# Reading a nanobody interface on phenylacetyl-CoA epoxidase subunit D

The target was subunit D of bacterial 1,2-phenylacetyl-CoA epoxidase. Its binding site consisted of a proline-containing loop, a neighbouring acidic helix and the C-terminal region.

Target sequence: MNTVEDVRDALREVLDPEYPISLVDLGLIRGIEVKGSKAEIKLTYTCMGCPAMDMIQDDVRDRILEMDGIDEVDIEVVWETWSRKDITPLGKKRLKEVGVV

Starting nanobody (VHH) sequence: EVQLLESGGGEVQPGGSLRLSCAASGFTVSSAYMYWYRQAPGKQREWVSTIKRRGRIYYAESVKGRFTISRDNAKNTLYLQMSSLRAEDTAVYYCATYILGGRGRYDYDRLYWGQGTLVTVKP

This is the structural model for those sequences.
């Protein structure tokens, strides 16, 4: 059976459409639960009204449904303040590599 | 060894068209996130377009409707068809790919860049 960490590892393969940095390393994943074959994921925005969030949700759904033993994904967009401190050390390294800091 | 080689840049008039190519080796383009970026002199590198391994495509708003990203899996090559070119499209265009190091080894992930190809849209 899939664990929360299995889902988180899969989400490391889901990159921001604009920056080659995973959603995990951007600090956008605010919750993960696995209930049998169902994954429940909480996402936040980097900015209010960001138009990229639909694309991110589609990418998350596509990737998680590829996992063996997952047949249902619920995504909840949560209103939690995001700041640059939420970016992981690896995420910050990638931002510097692409010249957007 | 991962290598990316861009070609197809040149000079065009406003409203013109160009097709950029990015020949890839050391990995399969259909199994990776493939990116186009551009950088005008004195400016930050700017994202242009992305094609994912499952073929989903994204564009920056500034190029949507004018640029088309595609790939030829048999030739292991990424393309950017540019049309309705404007002076603001003048830049060095880079292809890039992100290669994962494997599960639990994400600190070995690598971002690879081509050397770039210059596109100049005359004023």

Numbering runs sequentially along each chain and follows no antibody scheme. On the target, the loop spanned Leu15 to Ile21, the acidic helix carried Asp58, Asp59, Asp62 and Glu66, and the C-terminal region presented Arg94 and several valines.

All structures and binding changes described here were computed, and none was measured. Each round was compared with the parent sequence, meaning the best design up to that point.

## CDR2 at the acidic helix and the loop

In round 1, Arg54→Phe was predicted to bind more tightly, and it entered the parent sequence. This CDR2 arginine had formed a salt bridge with target Glu66, whereas the phenylalanine lay against both Glu66 and Asp62. Elsewhere, binder Tyr35 gained a hydrogen bond to the backbone of target Asp16, and binder Arg56 reached target Met55. Acidic side chains have nonpolar stems, and covering these may have been worth more than a charge pair competing with water.

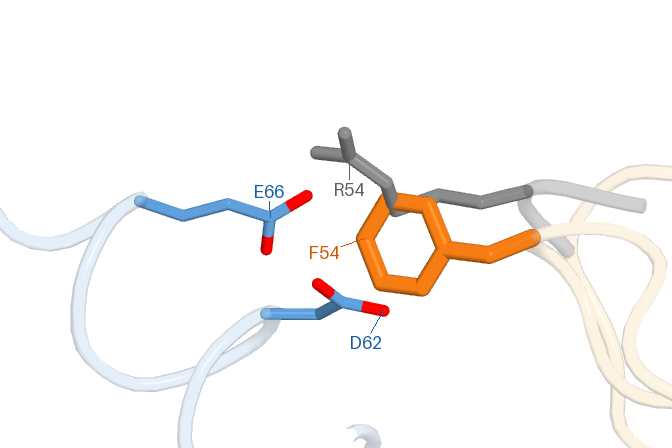
Arg54→Phe is shown with the old side chain in gray, the new one in orange, and target Asp62 and Glu66 in blue. Here and below, any dashes link polar atoms that lie close in one sampled model; only those that persist from model to model count as bonds in the text.

With Thr50→Ile in round 2, computed binding went down sharply. The CDR2 threonine had hydrogen-bonded to the backbone of target Pro17. Isoleucine is similarly branched but larger, and it lacks a hydroxyl. Loss of that bond is a plausible cause, although the variant could not be placed reliably on the target. The parent sequence kept Thr50.

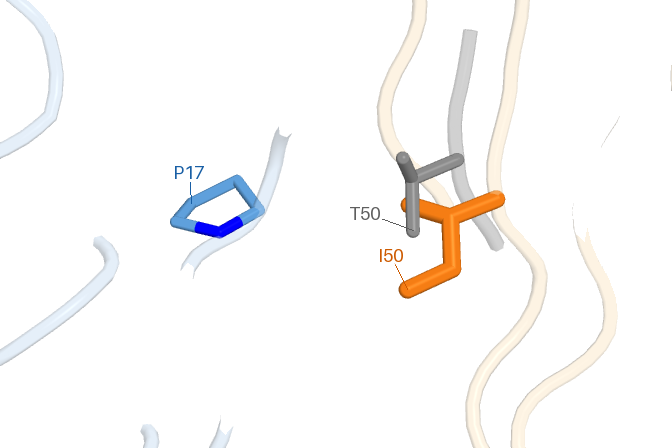
Thr50→Ile is shown beside target Pro17.

## Side chains around the target loop

Round 3 made Leu111→Gly in CDR3, and predicted binding stayed about the same, so leucine was retained. It had rested on target Pro20, while glycine made no consistent contact. Binder Tyr98 left target Leu15 and met Val98, and binder Arg45 gained a hydrogen bond to that valine's backbone. These adjustments may have compensated for the missing side chain.

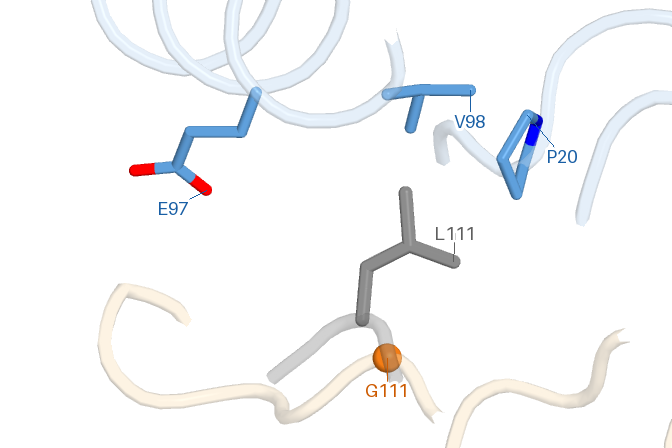
Leu111→Gly is shown with target Pro20, Glu97 and Val98.

The round 4 variant, Tyr58→Trp/Leu111→Met, was predicted to bind more weakly and was set aside. In CDR2, tryptophan preserved the tyrosine's contact with target Pro17 and Met55 but lost its hydrogen bonds to Asp59 and the Met55 backbone. Methionine still touched target Pro20. The contacts gained by binder Tyr35 and Arg56 in round 1 also disappeared. The larger ring may have disturbed its neighbours, but neither substitution was tested alone.

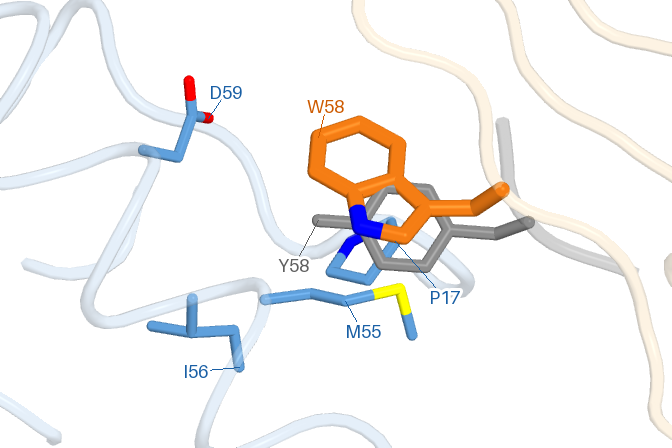
Tyr58→Trp is shown with target Pro17, Met55, Ile56 and Asp59.

Tyr33→Phe, in round 5, left computed binding essentially unchanged and was not adopted. The CDR1 ring still lay against target Leu15 but, without its hydroxyl, no longer bonded to that residue's backbone. Binder Tyr35 also lost its bond to target Asp16. In this setting, those hydrogen bonds apparently contributed little overall.

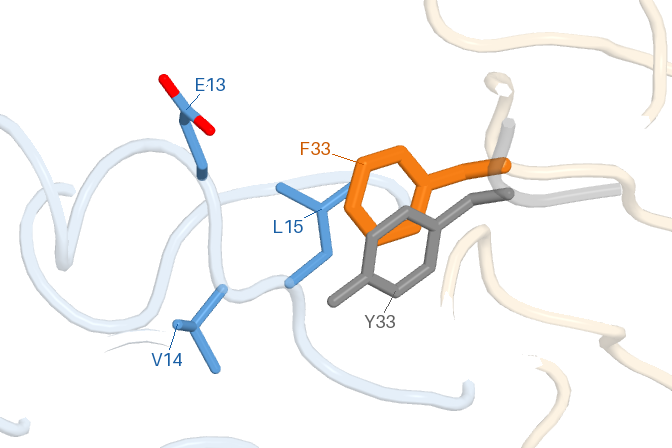
Tyr33→Phe is shown with target Glu13, Val14 and Leu15.

Round 6 combined Thr50→Trp/Phe54→Ala, which was predicted to bind far more weakly and was discarded. No dependable model of the complex emerged, so only the old contacts offer clues. The substitutions removed the hydroxyl that bonded to target Pro17 and the ring that covered Asp62 and Glu66. Tryptophan may also have crowded the target loop, but these effects cannot be separated.

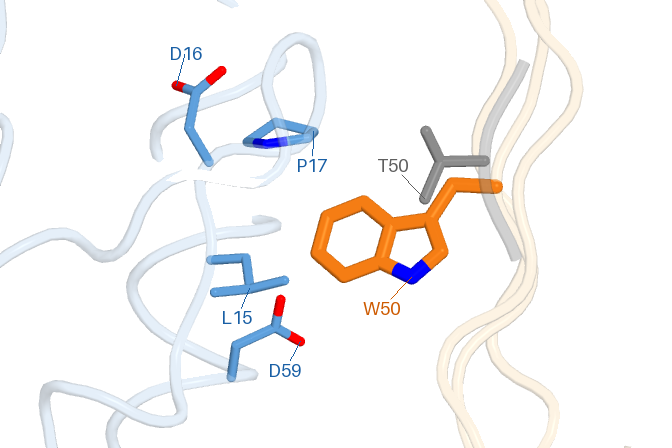
Thr50→Trp is shown with target Leu15, Asp16, Pro17 and Asp59.

## The CDR3 and CDR2 flanks

Computed binding went down in round 7 with Leu100→His/Asp109→Trp, and neither CDR3 substitution was kept. Leucine had touched target Glu13, whereas histidine found no stable partner. Tryptophan lay against target Arg12 and Glu13, and the backbone at binder position 109 still bonded to target Arg94. Binder Arg56 lost contact with target Met55. The new aromatic contacts evidently did not offset the costs of the pair.

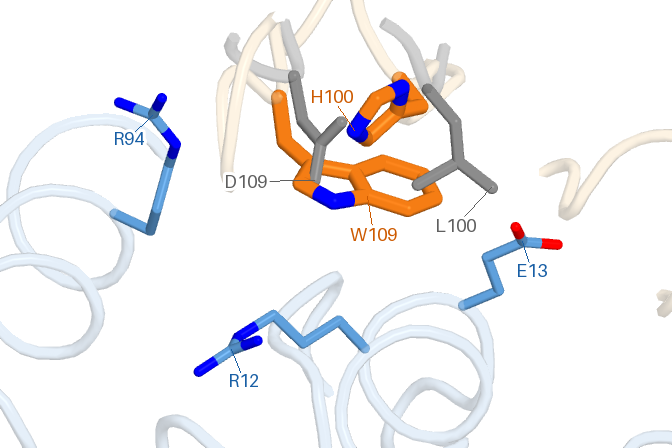
Leu100→His/Asp109→Trp is shown with target Arg12, Glu13 and Arg94.

In round 8, Tyr58→Asn made no appreciable difference to predicted binding, and tyrosine stayed. Asparagine still touched target Pro17 and Met55 but gave up the hydrogen bonds to Met55 and Asp59. Binder Tyr35 gained a bond to the backbone of target Tyr19 and binder Phe54 reached target Arg63, while binder Arg56 left target Met55. Position 58 had lost the same bonds in round 4, so their loss alone probably did not explain that decline.

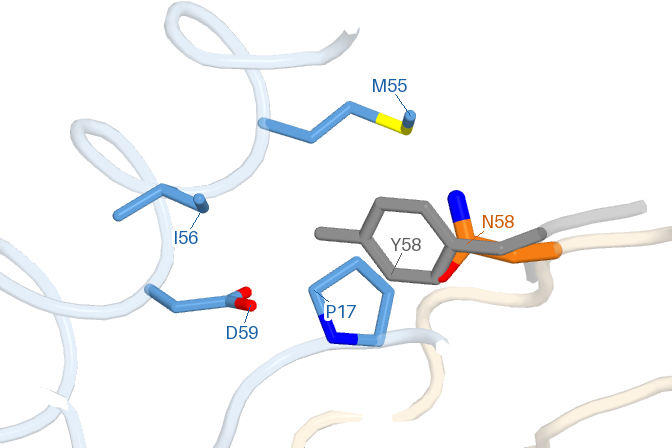
Tyr58→Asn is shown with target Pro17, Met55, Ile56 and Asp59.

Round 9 tested Asp109→Trp alone, and computed binding went down steeply, leaving the parent sequence unchanged. The aspartate had used its backbone to bond to target Arg94, and the variant yielded no trustworthy bound structure. A small, acidic side chain may help shape CDR3 or suit the nearby arginine. The contacts do not explain why tryptophan cost less when accompanied by His100 in round 7.

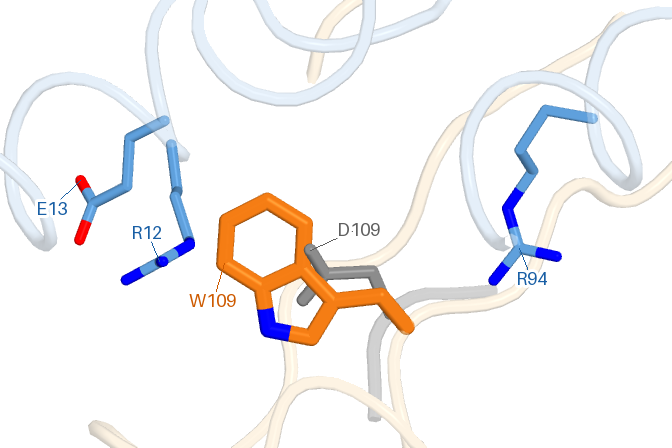
Asp109→Trp is shown with target Arg12, Glu13 and Arg94.

## CDR1 and its neighbouring loops

Tyr33→Thr/Tyr35→Met, in round 10, was predicted to bind more weakly and was dropped. The CDR1 tyrosines had bonded to the target backbone at Leu15 and Asp16 and covered Leu15, Tyr19 and Pro20. Neither replacement held a lasting contact. The nanobody shifted, and its Tyr37, Trp47 and Thr50 lost their hydrogen bonds to the target loop. This suggests that one or both rings helped seat the wider binding face.

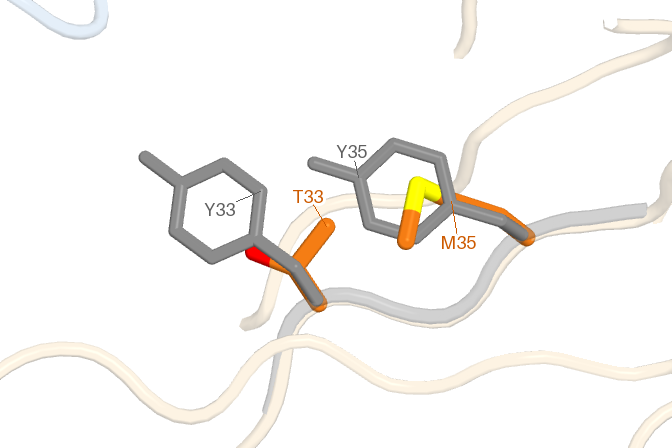
Tyr33→Thr/Tyr35→Met is shown with the old binder laid onto the new pose and no target residue close enough to draw.

Round 11 introduced Tyr33→Asp/Lys52→Ser, and computed binding went up, so both substitutions joined the parent sequence. Aspartate touched target Leu15 without the tyrosine's hydrogen bond. In CDR2, lysine had bonded to the backbone of target Leu15 and formed a salt bridge with Asp59, whereas serine simply hydrogen-bonded to Asp59. Binder Tyr58 lost its own bond to that aspartate.

Meanwhile, binder Tyr35 and Thr50 settled against target Pro17, and Tyr35 gained a bond to the backbone of target Tyr19. The shorter side chains may have let the loop nestle closer, though neither substitution can be credited individually.

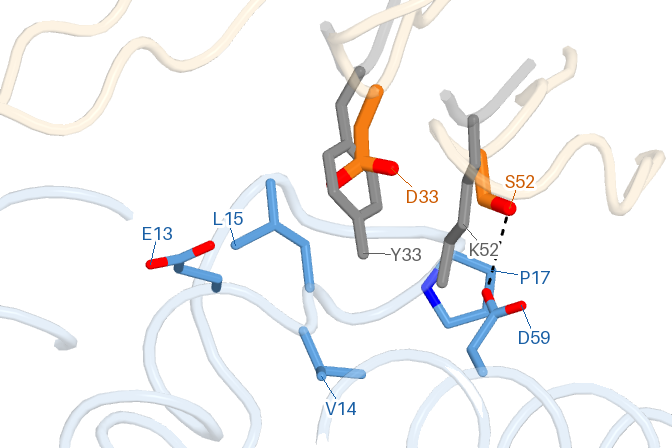
Tyr33→Asp/Lys52→Ser is shown with target Glu13, Val14, Leu15, Pro17 and Asp59.

Predicted binding held roughly level with Tyr106→Leu in round 12, and the parent sequence kept its tyrosine. That CDR3 ring had contacted target Arg12, Asp25 and Leu90, while leucine only grazed Leu90 and Arg94. A residue can evidently look well connected in a structure yet add little to computed binding.

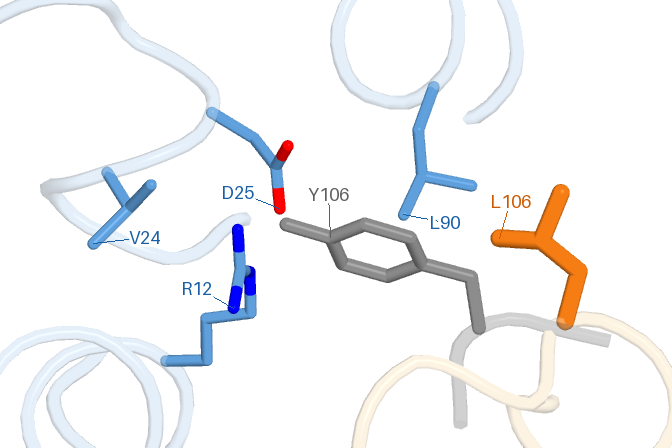
Tyr106→Leu is shown with target Arg12, Val24, Asp25 and Leu90.

In round 13, Asp33→Gln was predicted to bind more tightly and was carried forward. Glutamine maintained contact with target Leu15 and added hydrogen bonds to the backbone of Leu15 and Asp16, although binder Arg53 lost a salt bridge to target Glu13. Glutamine reaches farther than aspartate and can donate hydrogen bonds to backbone carbonyls, which a charged carboxylate cannot. Because a bond from this position had been dispensable in round 5, removing the negative charge may have mattered as well.

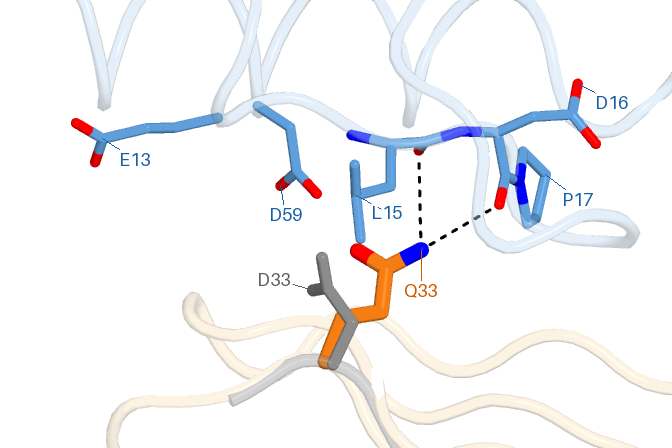
Asp33→Gln is shown with target Glu13, Leu15, Asp16, Pro17 and Asp59.

## Between the target loop and the acidic helix

Round 14 applied Thr50→Ile to the updated parent sequence; computed binding went down, and threonine remained. Isoleucine fitted against target Pro17 and Met55 but could not bond to the Pro17 backbone. Binder Tyr35 and Tyr58 both lost contact with that proline, and Tyr58 engaged target Pro51 instead. Binder Arg56 gained a salt bridge with target Asp58, apparently too little to compensate. Together with round 2, this suggests that the position suited a small hydrogen-bond donor.

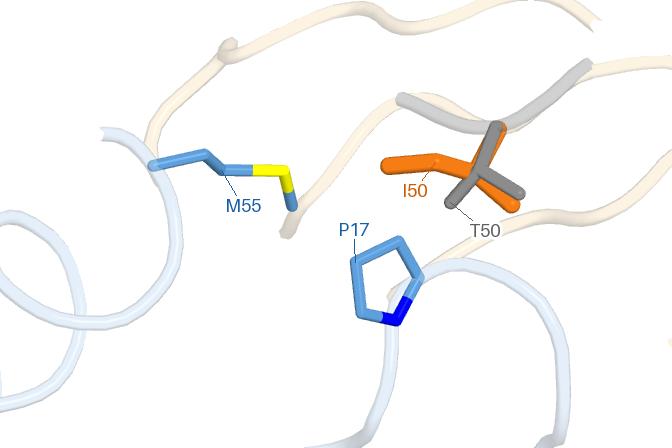
Thr50→Ile is shown with target Pro17 and Met55.

The round 15 pair, Gln33→Arg/Arg56→His, was predicted to bind much more weakly and was not retained. Arg33 kept the contacts with target Leu15 and gained a salt bridge to Asp59, but lost the bond to Asp16. In CDR2, His56 made hydrogen bonds to target Asp59 and Asp62 where arginine had made salt bridges. Binder Tyr58 gained hydrogen bonds to the helix, while binder Tyr35 lost contacts along the loop. A mostly neutral histidine probably complemented the acidic helix less well, though the long arginine at position 33 may also have unsettled the fit.

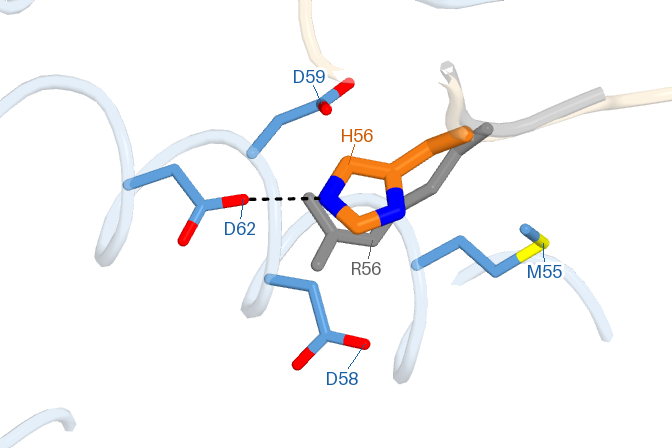
Arg56→His is shown with target Met55, Asp58, Asp59 and Asp62.

## The C-terminal patch and the edge of CDR2

With Tyr98→Asp/Leu111→Tyr in round 16, computed binding went down, and the parent sequence stood. Asp98 still touched target Leu15 and replaced the tyrosine's packing and hydrogen bond at Arg94 with a salt bridge. Tyr111 kept contact with target Pro20 and Val98 but exchanged Glu97 for Arg94. The nanobody moved, bringing its Tyr108 onto target Ile21 and Ser22 while its Tyr35 lost hold of target Glu18 and Tyr19. That disruption may have outweighed the new charge pair, and either substitution could have caused it.

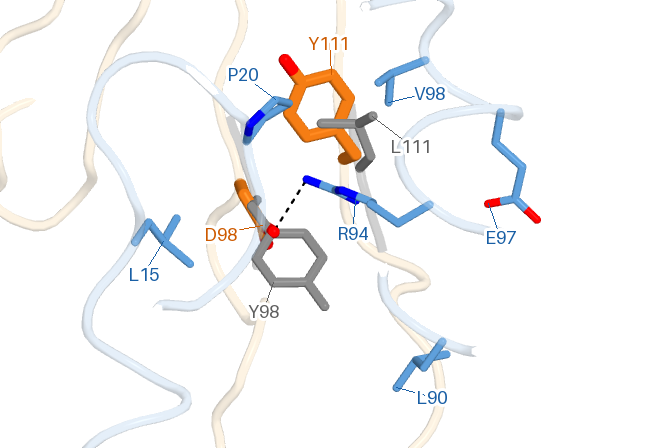
Tyr98→Asp/Leu111→Tyr is shown with target Leu15, Pro20, Leu90, Arg94, Glu97 and Val98.

Arg56→Gly/Leu111→Ile brought a large drop in predicted binding in round 17 and was rejected. Arginine had lain along target Met55 and Asp58 and paired with Asp59 and Asp62, whereas glycine scarcely reached Met55. Isoleucine stayed on target Pro20 but traded Glu97 and Val98 for Arg94, and binder Tyr37 and Arg45 lost contact with target Val100. Since position 111 had tolerated glycine in an earlier parent sequence, losing the arginine is the likelier cause, although it was not isolated.

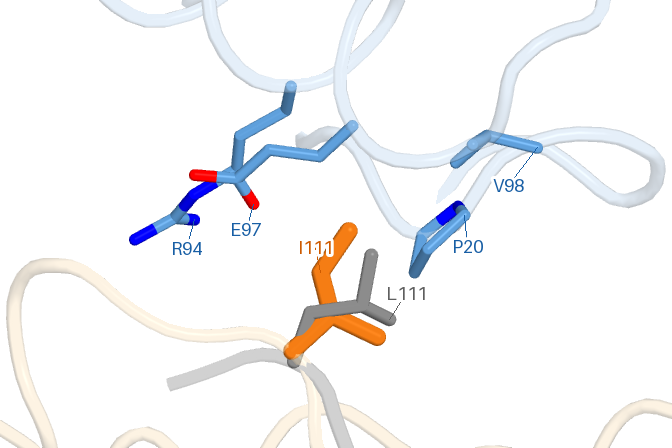
Leu111→Ile is shown with target Pro20, Arg94, Glu97 and Val98.

Round 18 made Ile57→Leu, which left computed binding about where it was and was not adopted. Both CDR2 side chains only brushed target Met55, and elsewhere binder Tyr106 gained contact with target Arg12. Exchanging similar hydrophobic residues at such a marginal contact would be expected to change little.

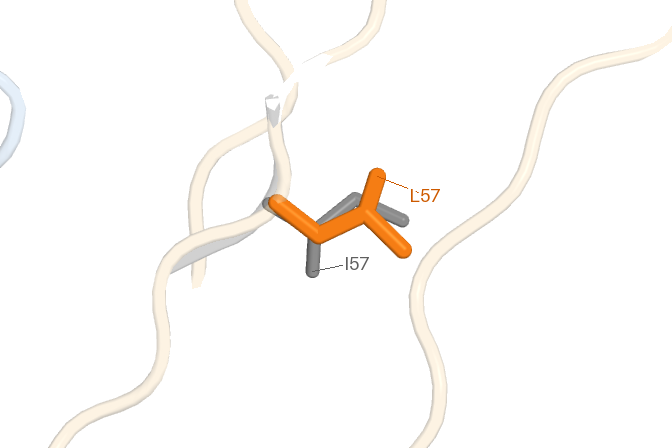
Ile57→Leu is shown with no target residue near enough to draw.

## The interface as a whole

The highest-ranked design was the variant from round 13. It differed from the start by Tyr33→Gln/Lys52→Ser/Arg54→Phe and was predicted to bind far more tightly, with a confidently modelled interface.

Final sequence: EVQLLESGGGEVQPGGSLRLSCAASGFTVSSAQMYWYRQAPGKQREWVSTISRFGRIYYAESVKGRFTISRDNAKNTLYLQMSSLRAEDTAVYYCATYILGGRGRYDYDRLYWGQGTLVTVKP

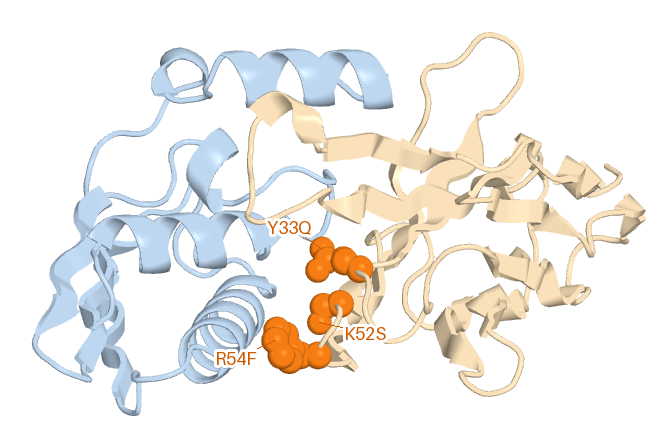
The final complex is shown with the target in pale blue, the binder in pale orange, and side chains that differ from the start as orange spheres.

The predictions favored a binder that hydrogen-bonded to the backbone of the target loop while covering its prolines. On the binder, this meant a neutral amide at position 33, a small hydroxyl-bearing residue at 50 and tyrosine at 35, supported by framework Tyr37 and Trp47, which were never varied. Against the acidic helix, the preferred arrangement was an aromatic ring at binder position 54, a long, positive side chain at 56 and a small polar one at 52, although the evidence for 35, 52 and 56 came only from paired substitutions. Binder Tyr98, Asp109 and Leu111 met the C-terminal patch.

Binder positions 57, 58, 106 and 111 each tolerated a single substitution without predicted gain. The predictions argued against larger hydrophobic residues at 50, tryptophan at 109, and combinations that removed Arg56 or pulled Tyr35 away from the target loop, even when new salt bridges formed elsewhere.